The target was a CBS domain-containing protein from Acidilobus, possibly a single domain of it, and the binder was a nanobody. The site was made mostly of loops, bordered by helices and a strand.

Target sequence: MRSIAVVDSDGKLIGIITRGSVLSVASSKSEAMASSVAEPPMVILRPDVTLGEAIKSMLKADEWASPVVDSNGRFLGFLTFDDIVQLMINCCAENLKSVSVSDVMSTNVVAVSEEDFISKIWNRMRELRYAGLPVVDSSGRLVGMITQYDLIAKGYSRIHLESEGGASRGPRVKDVMSRSVTYLYPWSSLYEVASLMAKHSYGRVPIVNNSKELKLVGIVDREDVVKSLVR

Starting nanobody: QVQLQESGGGLVQAGGSLRLSCAASGYPFSLLDFGWYRQAPGKEREFVAAIGPDGGTYYADSVKGRFTISRDNAKNTVYLQMNSLKPEDTAVYYCAADFPYDPGTKYWGQGTQVTVSS

Predicted structure:
Amino acid sequence: MRSIAVVDSDGKLIGIITRGSVLSVASSKSEAMASSVAEPPMVILRPDVTLGEAIKSMLKADEWASPVVDSNGRFLGFLTFDDIVQLMINCCAENLKSVSVSDVMSTNVVAVSEEDFISKIWNRMRELRYAGLPVVDSSGRLVGMITQYDLIAKGYSRIHLESEGGASRGPRVKDVMSRSVTYLYPWSSLYEVASLMAKHSYGRVPIVNNSKELKLVGIVDREDVVKSLVR
Amino acid sequence: QVQLQESGGGLVQAGGSLRLSCAASGYPFSLLDFGWYRQAPGKEREFVAAIGPDGGTYYADSVKGRFTISRDNAKNTVYLQMNSLKPEDTAVYYCAADFPYDPGTKYWGQGTQVTVSS
């Protein structure tokens, strides 16, 4: 999900458009239409804000991407949690290494069975909107990850999936999922998590109890990583 | 390749203590995850404890509060301090090593017997 900045003729930020831009079918005057649907951002950052101040503001407003403007109000870009994670690897490695995954991971992990039909999990995937869902087998072993992007990339259209919704037919999660899933352990450090997120652009890292049993026991996302810098 | 040698097993009475050691060679010790697993007769090998390069630890529920895993990077050795031992802790104990970020590769020691008598 991407945010789009709407600016005036001087480059000054007017607002942002998030989630599901309706302007994709607009006329040749889309910029004028964009200003009519733009929303004020919850957080606006200055270029000289400290990383800690930026994180605190973004977390308080539940914002994962915030616009940056100069002293004249000109739009300079977005700061995202992905950007912050990448910065923390360099500036804050010792802080990240001092935090164990077990201390921050979410233990109430929402997962799906590899045997589930895609039609039955479609609504849950929409509610999570951009996050991957861990996929487990009958014994609770992590066997994959699945996102709505995986469905689209493999040719399953939204209309096709919705027409099959609720039926115990069609493709199963195991037919579509990414089997090449990278995971970490409760004894791993947040430095290891941040490094994987930066290297592979992962938003969430599943946590397994050990390398033999591979039982899914947790998950860490970018928010968990950035929170570690602000206590 | 990583080579692991366990020692310190033996016979101990219930309620007693024992310290296992695992000497590692063949790869830079400070870069590896280490774990202890155990296998009782007729059972599957089960997880006991693990320790990461940065000192994070994790324990099976059955041993929390009684067992402590530690590592000494200067001696290339991993330890398992086992206190308040029970007859149910009787097993062959195996040291294991993993590479971070390579979940499919695991190295095992030969094992050391621990027997807890009542």
């Amino acid at each position: 999900m991407r945010s789009i900045a709407v600016v005036d003729s001087d480059g000054k930020l007017i607002g942002i458009i998030t989630r599901g831009s309706v302007l994709s079918v607009a006329s040749s005057k889309s910029e004028a239409m964009a200003s009519s649907v733009a929303e004020p951002p919850m957080v606006i950052l200055r270029p000289d804000v400290t990383l800690g101040e930026a994180i605190k503001s973004m977390l308080k407003a539940d914002e994962w991407a915030s616009p940056v403007v100069d002293s004249n109000g000109r739009f300079l870009g977005f700061l995202t949690f992905d950007d912050i994670v990448q910065l923390m690897i360099n500036c804050c490695a010792e802080n990240l290494k001092s935090v164990s995954v077990s201390d921050v991971m979410s233990t109430n992990v929402v997962a799906v069975s590899e045997e589930d039909f895609i039609s039955k999990i479609w609504n849950r995937m929409r509610e999570l909107r951009y996050a991957g869902l861990p996929v487990v087998d009958s014994s609770g072993r992590l066997v994959g990850m699945i996102t709505q992007y995986d469905l689209i990339a493999k040719g399953y259209s939204r209309i096709h999936l919705e027409s099959e919704g609720g039926a115990s037919r069609g493709p199963r999660v195991k037919d579509v999922m990414s089997r090449s899933v990278t995971y970490l352990y409760p004894w791993s450090s947040l430095y290891e998590v941040a490094s994987l997120m930066a290297k592979h652009s992962y938003g969430r890292v599943p946590i397994v109890n050990n390398s033999k049993e591979l039982k899914l026991v947790g998950i860490v996302d970018r928010e968990d990583v950035v929170k570690s810098l602000v206590r | 390749q990583v080579q692991l040698q366990e020692s310190g097993g033996g016979l101990v009475q219930a309620g007693g203590s024992l310290r296992l050691s695992c000497a590692a060679s063949g790869y830079p010790f400070s870069l590896l995850d280490f774990g202890w697993y155990r296998q009782a007769p007729g059972k599957e090998r089960e997880f006991v404890a693990a320790i990461g390069p940065d000192g994070g630890t994790y324990y099976a529920d059955s041993v929390k509060g009684r067992f402590t895993i530690s590592r000494d990077n200067a001696k290339n050795t991993v330890y398992l301090q086992m206190n308040s031992l029970k007859p149910e802790d009787t097993a062959v104990y195996y040291c294991a090593a993993d590479f971070p970020y390579d979940p499919g590769t695991k190295y095992w020691g030969q094992g050391t017997q621990v027997t807890v008598s009542s």

Residues are numbered sequentially along each chain, not by an antibody scheme. The site included target loop residues Y183, Y185, P186, W187, S189 and N209 to E213, with K97, Y191 and E192 on helices. All structures and binding changes described here were computed, and none was observed in an experiment.

## D98E

Computed against the starting design, D98E in CDR3 was positive for binding. Both acids hydrogen-bonded to target S211, though glutamate has a longer reach. Elsewhere, binder D54 no longer sat close to the like-charged target E192, which may have eased repulsion. E98 was carried forward.

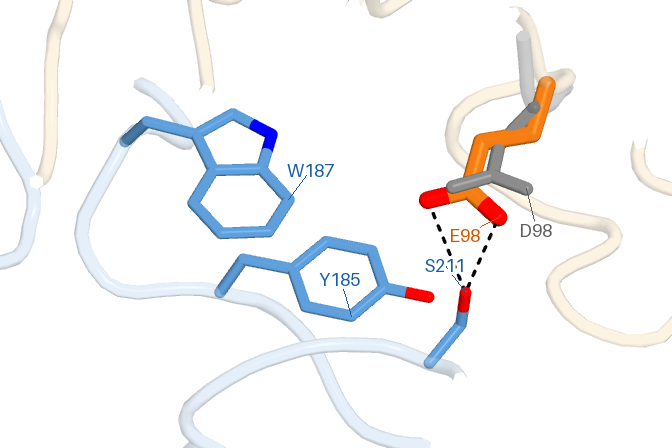
D98E with target Y185, W187 and S211, showing the old side chain in gray, the new one in orange and the target residues in blue. These views use one predicted model apiece and draw its polar contacts as dashes; only those that persist from model to model count as bonds in the text.

## I51W and Y58W

Consider I51W with Y58W, which greatly worsened predicted binding. In CDR2, I51 had only grazed target W187, while Y58 had rested against target P186, W187 and N209. The variant could not be placed reliably. Either tryptophan might have been too bulky.

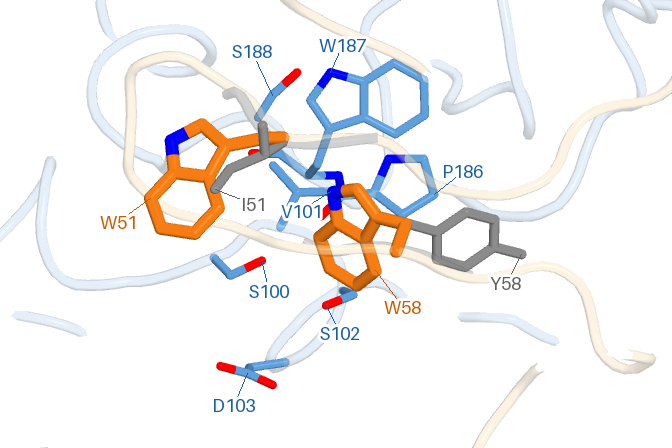
I51W and Y58W laid onto the earlier design's pose, near target S100, P186 and W187.

## D54Y

Predicted binding by the D54Y variant surpassed that of the running best. This CDR2 aspartate had touched target K97 and hydrogen-bonded to target S189. Tyrosine gave up that bond but lay against target K97, Y191 and E192. A broad, neutral ring plausibly suited a patch bearing both charges. Y54 was kept.

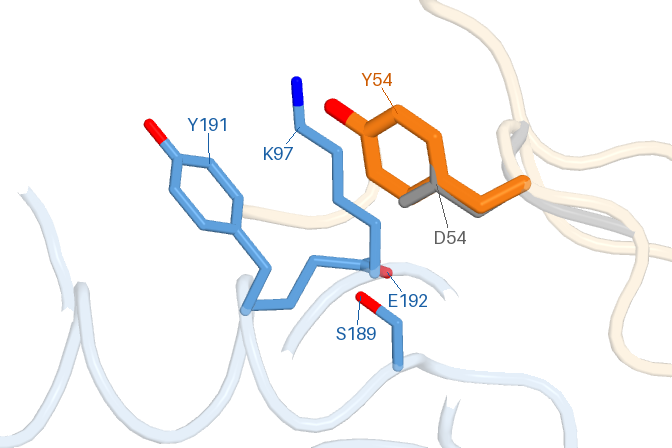
D54Y with target K97, S189, Y191 and E192.

## Y54D and Y101G

Computed against the running best, Y54D with Y101G was strongly negative for binding. The pair removed the ring beside target K97, Y191 and E192, along with a CDR3 ring that had touched target E192 and L196. No dependable pose emerged. Since earlier designs had accommodated D54, the loss of Y101 probably contributed.

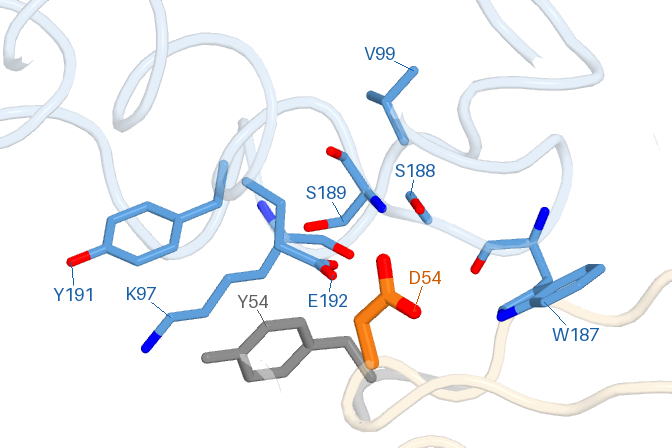
Y54D laid onto the earlier design's pose, near target K97, S189, Y191 and E192.

## Y54K

Consider Y54K, which sharply worsened predicted binding. Tyrosine had covered target K97, Y191 and E192, whereas the lysine variant had no trustworthy placement. Lysine might have paired with target E192, but the lost ring and repulsion from target K97 may have mattered more.

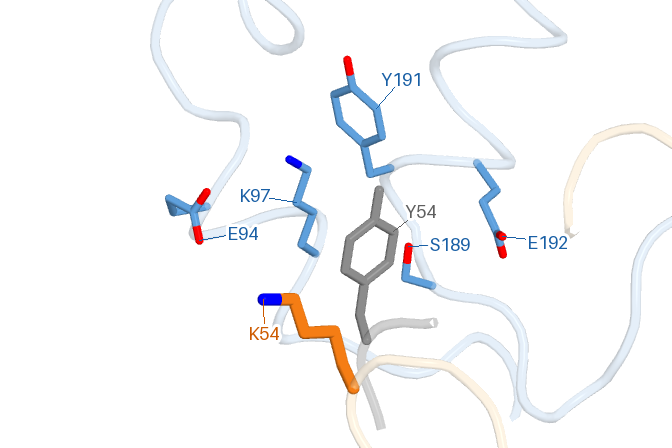
Y54K with target E94, K97, Y191 and E192.

## G56P and Y58S

Predicted binding by the variant with G56P and Y58S trailed far behind that of the running best. G56 in CDR2 had brushed target S100 and W187, and Y58 had covered target P186, W187 and N209. The new pose was uncertain. Proline restricts the backbone and serine offers little packing surface, so either could have been responsible.

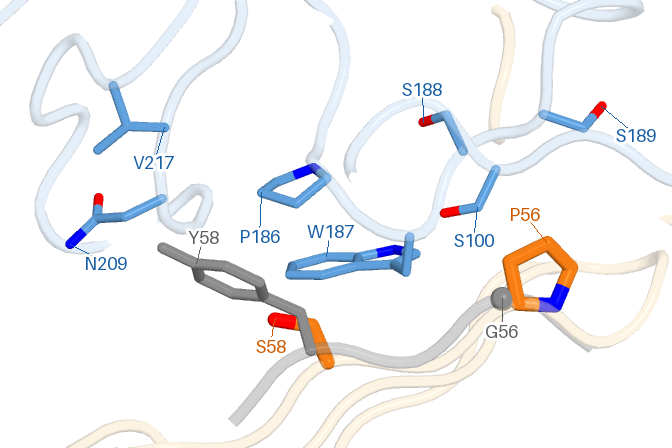
G56P and Y58S with target S100, P186, W187 and N209.

## Y58F

Computed against the running best, Y58F was flat for binding. Phenylalanine kept the contacts with target P186, W187 and N209, and binder E98 gained one with target Y185. The hydroxyl therefore seemed dispensable. Y58 stayed.

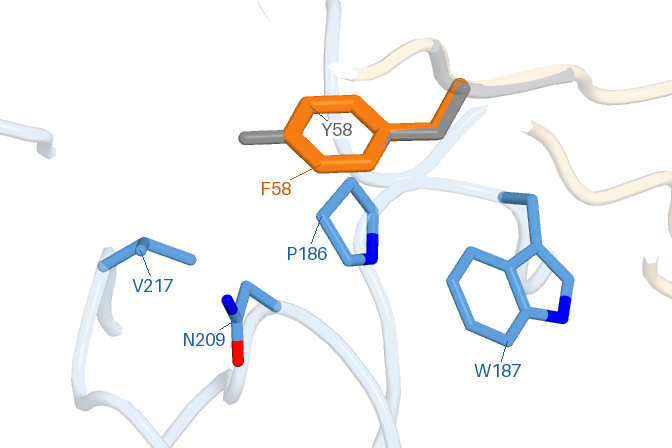
Y58F with target P186, W187, N209 and V217.

## Y58M

Consider Y58M, which worsened predicted binding. Methionine still reached target P186, W187 and N209, but binder D33 in CDR1 lost its hydrogen bond to target W187. A flexible chain may have supported this patch less well than the flat ring of tyrosine or phenylalanine.

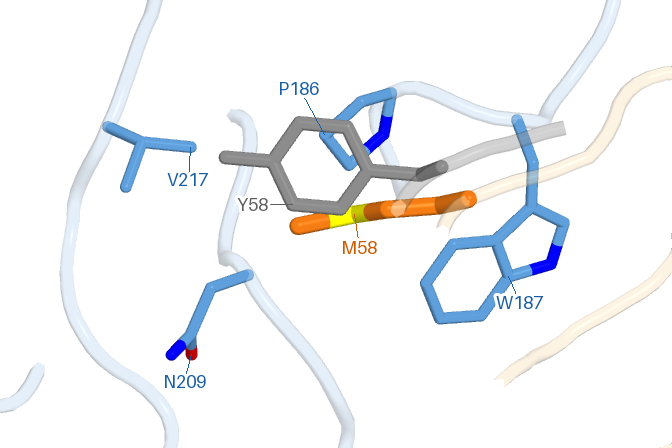
Y58M with target P186, W187, N209 and V217.

## P100I and K106T

Predicted binding by the variant with P100I and K106T, both in CDR3, surpassed that of the running best. Proline had scarcely met target L184 and E192, whereas isoleucine settled against E192. Threonine traded the lysine's hydrogen bond to target S211 for a bond and packing with target K212, removing a positive charge near that residue.

Binder D33 also gained packing against target W187, while binder P103 and the G104 backbone engaged target Y185. Binder Y54 left target Y191 and E192, and binder Y101 left E192 too. The interface had evidently shifted, and neither mutation could be credited alone. Both were carried forward.

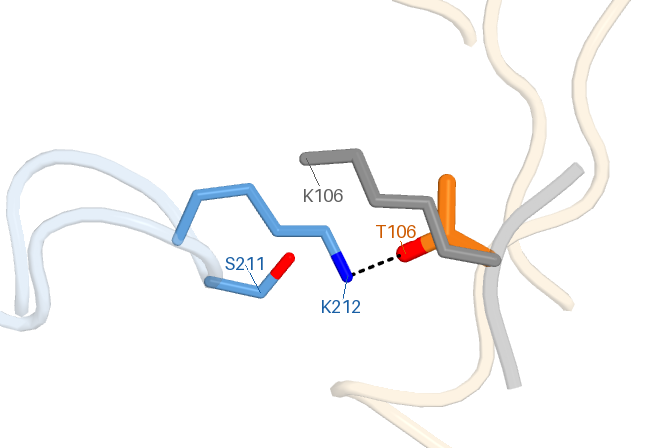
K106T with target S211 and K212.

## I51V

Computed against the running best, I51V was flat for binding. Valine, like isoleucine, only skimmed target W187, so the missing methyl group apparently mattered little. I51 stayed.

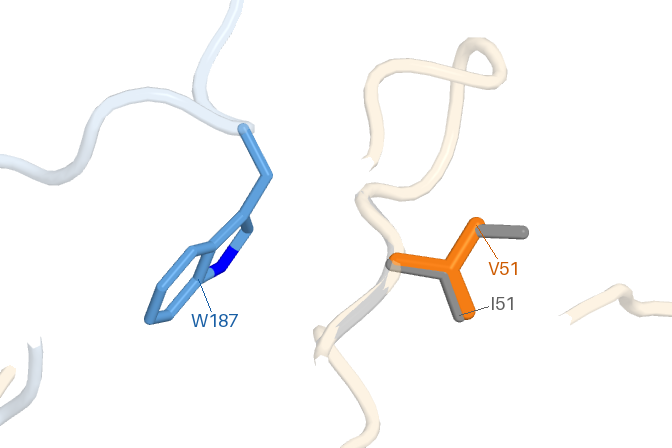
I51V with target W187.

## G56N and Y101G

Consider G56N with Y101G, which worsened predicted binding. Unlike glycine, N56 hydrogen-bonded to the backbone of target K97 and pressed against target S100. Y101 had by then only grazed target Y191, and G101 made no lasting contact. Despite gains elsewhere, binder D33 lost its bond and packing with target W187, and framework Y37 left target K212. These losses may have outweighed the new contacts.

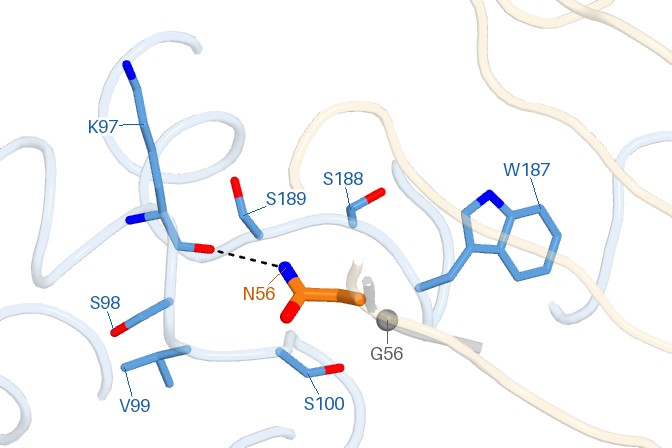
G56N with target K97, S100 and W187.

## T106W

Predicted binding by the T106W variant trailed that of the running best. Tryptophan reached target W187 and hydrogen-bonded to target S211, but abandoned the threonine's hold on target K212. Binder W108 also left K212, the G104 backbone lost its bond to target Y185, and binder D33 lost packing with target W187. The large ring seemed to disturb neighboring contacts.

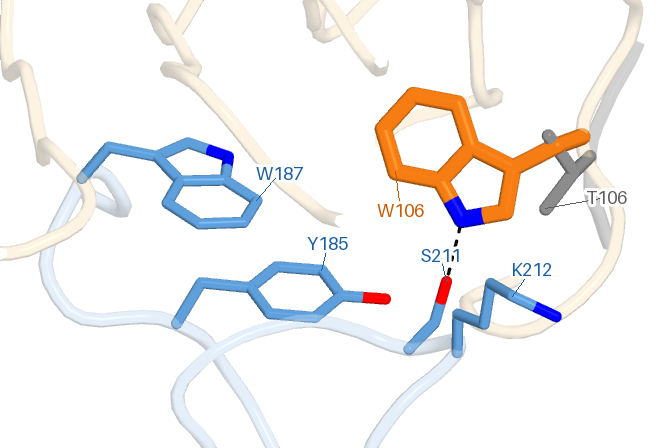
T106W with target Y185, W187, S211 and K212.

## G52A

Computed against the running best, G52A in CDR2 was negative for binding. The added methyl group turned a glancing contact with target W187 into packing. However, binder D33 lost its own packing there, and binder T106 switched from target K212 to S211. Glycine may have left room that the target's tryptophan needed.

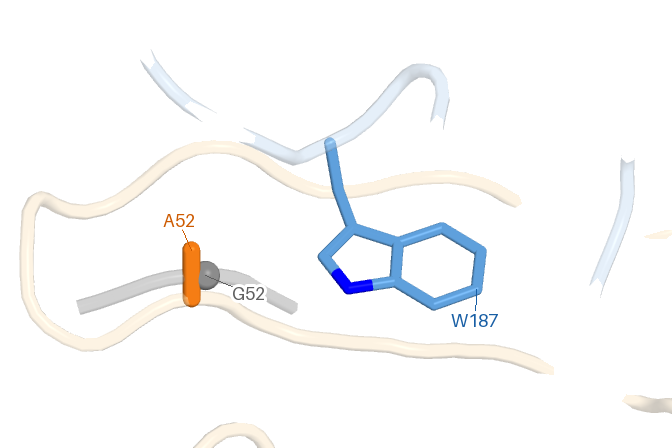
G52A with target W187.

## G56N and D102P

Consider G56N with D102P, which worsened predicted binding. N56 again met target S100 and the backbone of target K97, while neither residue at binder position 102 held a steady contact. Alongside some gains, binder D33, Y37 and Y58 lost packing with target W187, K212 and N209, respectively. Either those shifts or a stiffened CDR3 could have been the cause.

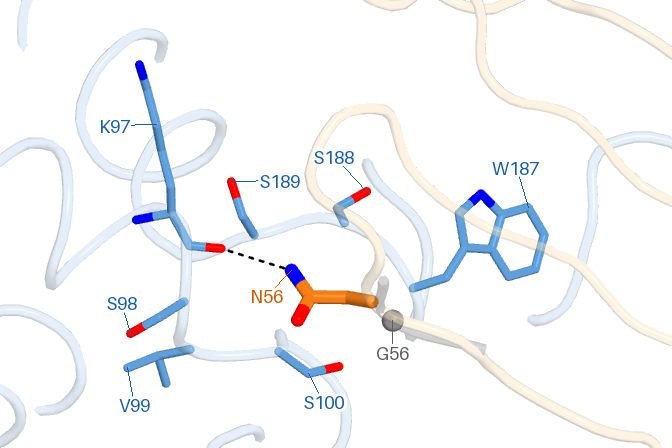
G56N, from the variant with D102P, beside target K97, S100 and W187.

## G56N and P103G

Predicted binding by the variant with G56N and P103G trailed that of the running best. N56 made the same contacts as before, but glycine forfeited the proline's fit against target Y183 and Y185. Binder D33 and Y37 again lost packing with target W187 and K212. That recurrence cast suspicion on N56, although it was never tried alone.

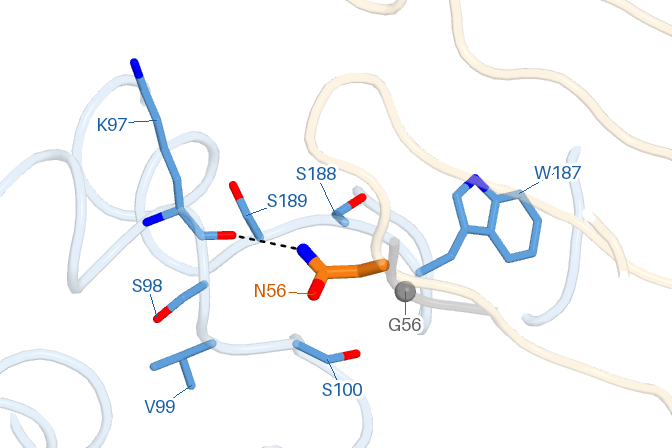
G56N, from the variant with P103G, beside target K97, S100 and W187.

## I51V and Y58R

Computed against the running best, I51V with Y58R was strongly negative for binding. The complex could not be modelled with confidence. Because I51V alone had been neutral, the likelier cause was the charged, flexible arginine replacing the ring against target P186, W187 and N209.

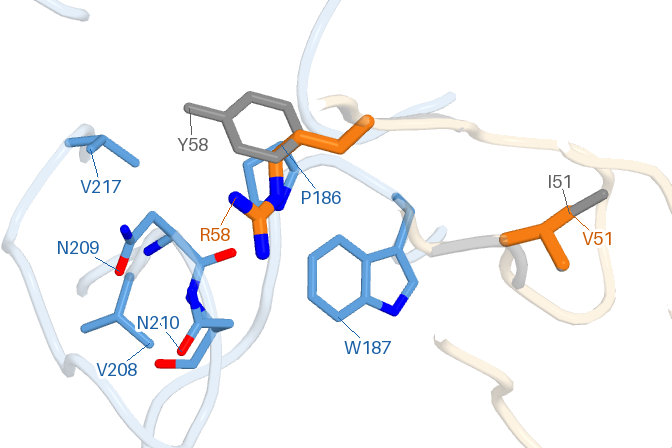
I51V and Y58R laid onto the earlier design's pose, near target P186, W187 and N209.

## What the target favored

The best design combined D54Y, D98E, P100I and K106T. Its predicted binding was far better than that of the start, and its interface was modelled with confidence.

Final nanobody: QVQLQESGGGLVQAGGSLRLSCAASGYPFSLLDFGWYRQAPGKEREFVAAIGPYGGTYYADSVKGRFTISRDNAKNTVYLQMNSLKPEDTAVYYCAAEFIYDPGTTYWGQGTQVTVSS

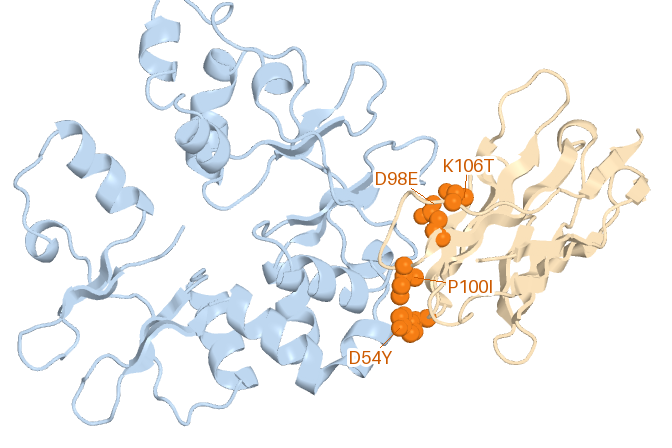
The final complex, with the target in pale blue, the binder in pale orange and the side chains that differ from the start as orange spheres.

The predictions favored a close fit around target W187, supplied by binder F47, A50 and Y58 and a hydrogen bond from D33, even though that acid lay near target E192. Binder position 58 did best with tyrosine or phenylalanine, and position 54 with tyrosine, which finally rested on target K97 and S189.

In CDR3, the favored arrangement had E98 hydrogen-bonding to target Y185 and S211, the branched I100 against target E192, P103 against target Y183 and Y185, and the G104 backbone bonded to Y185. The small, polar T106 joined framework Y37 and W108 around target K212.

The predictions disfavored lysine at binder position 54, methionine and probably arginine at 58, tryptophan at 106 and even alanine at 52. Replacing G56, Y101 or P103 also fared poorly, though only paired mutations were tried. New contacts generally did not pay when they came with a looser hold on target W187 and K212.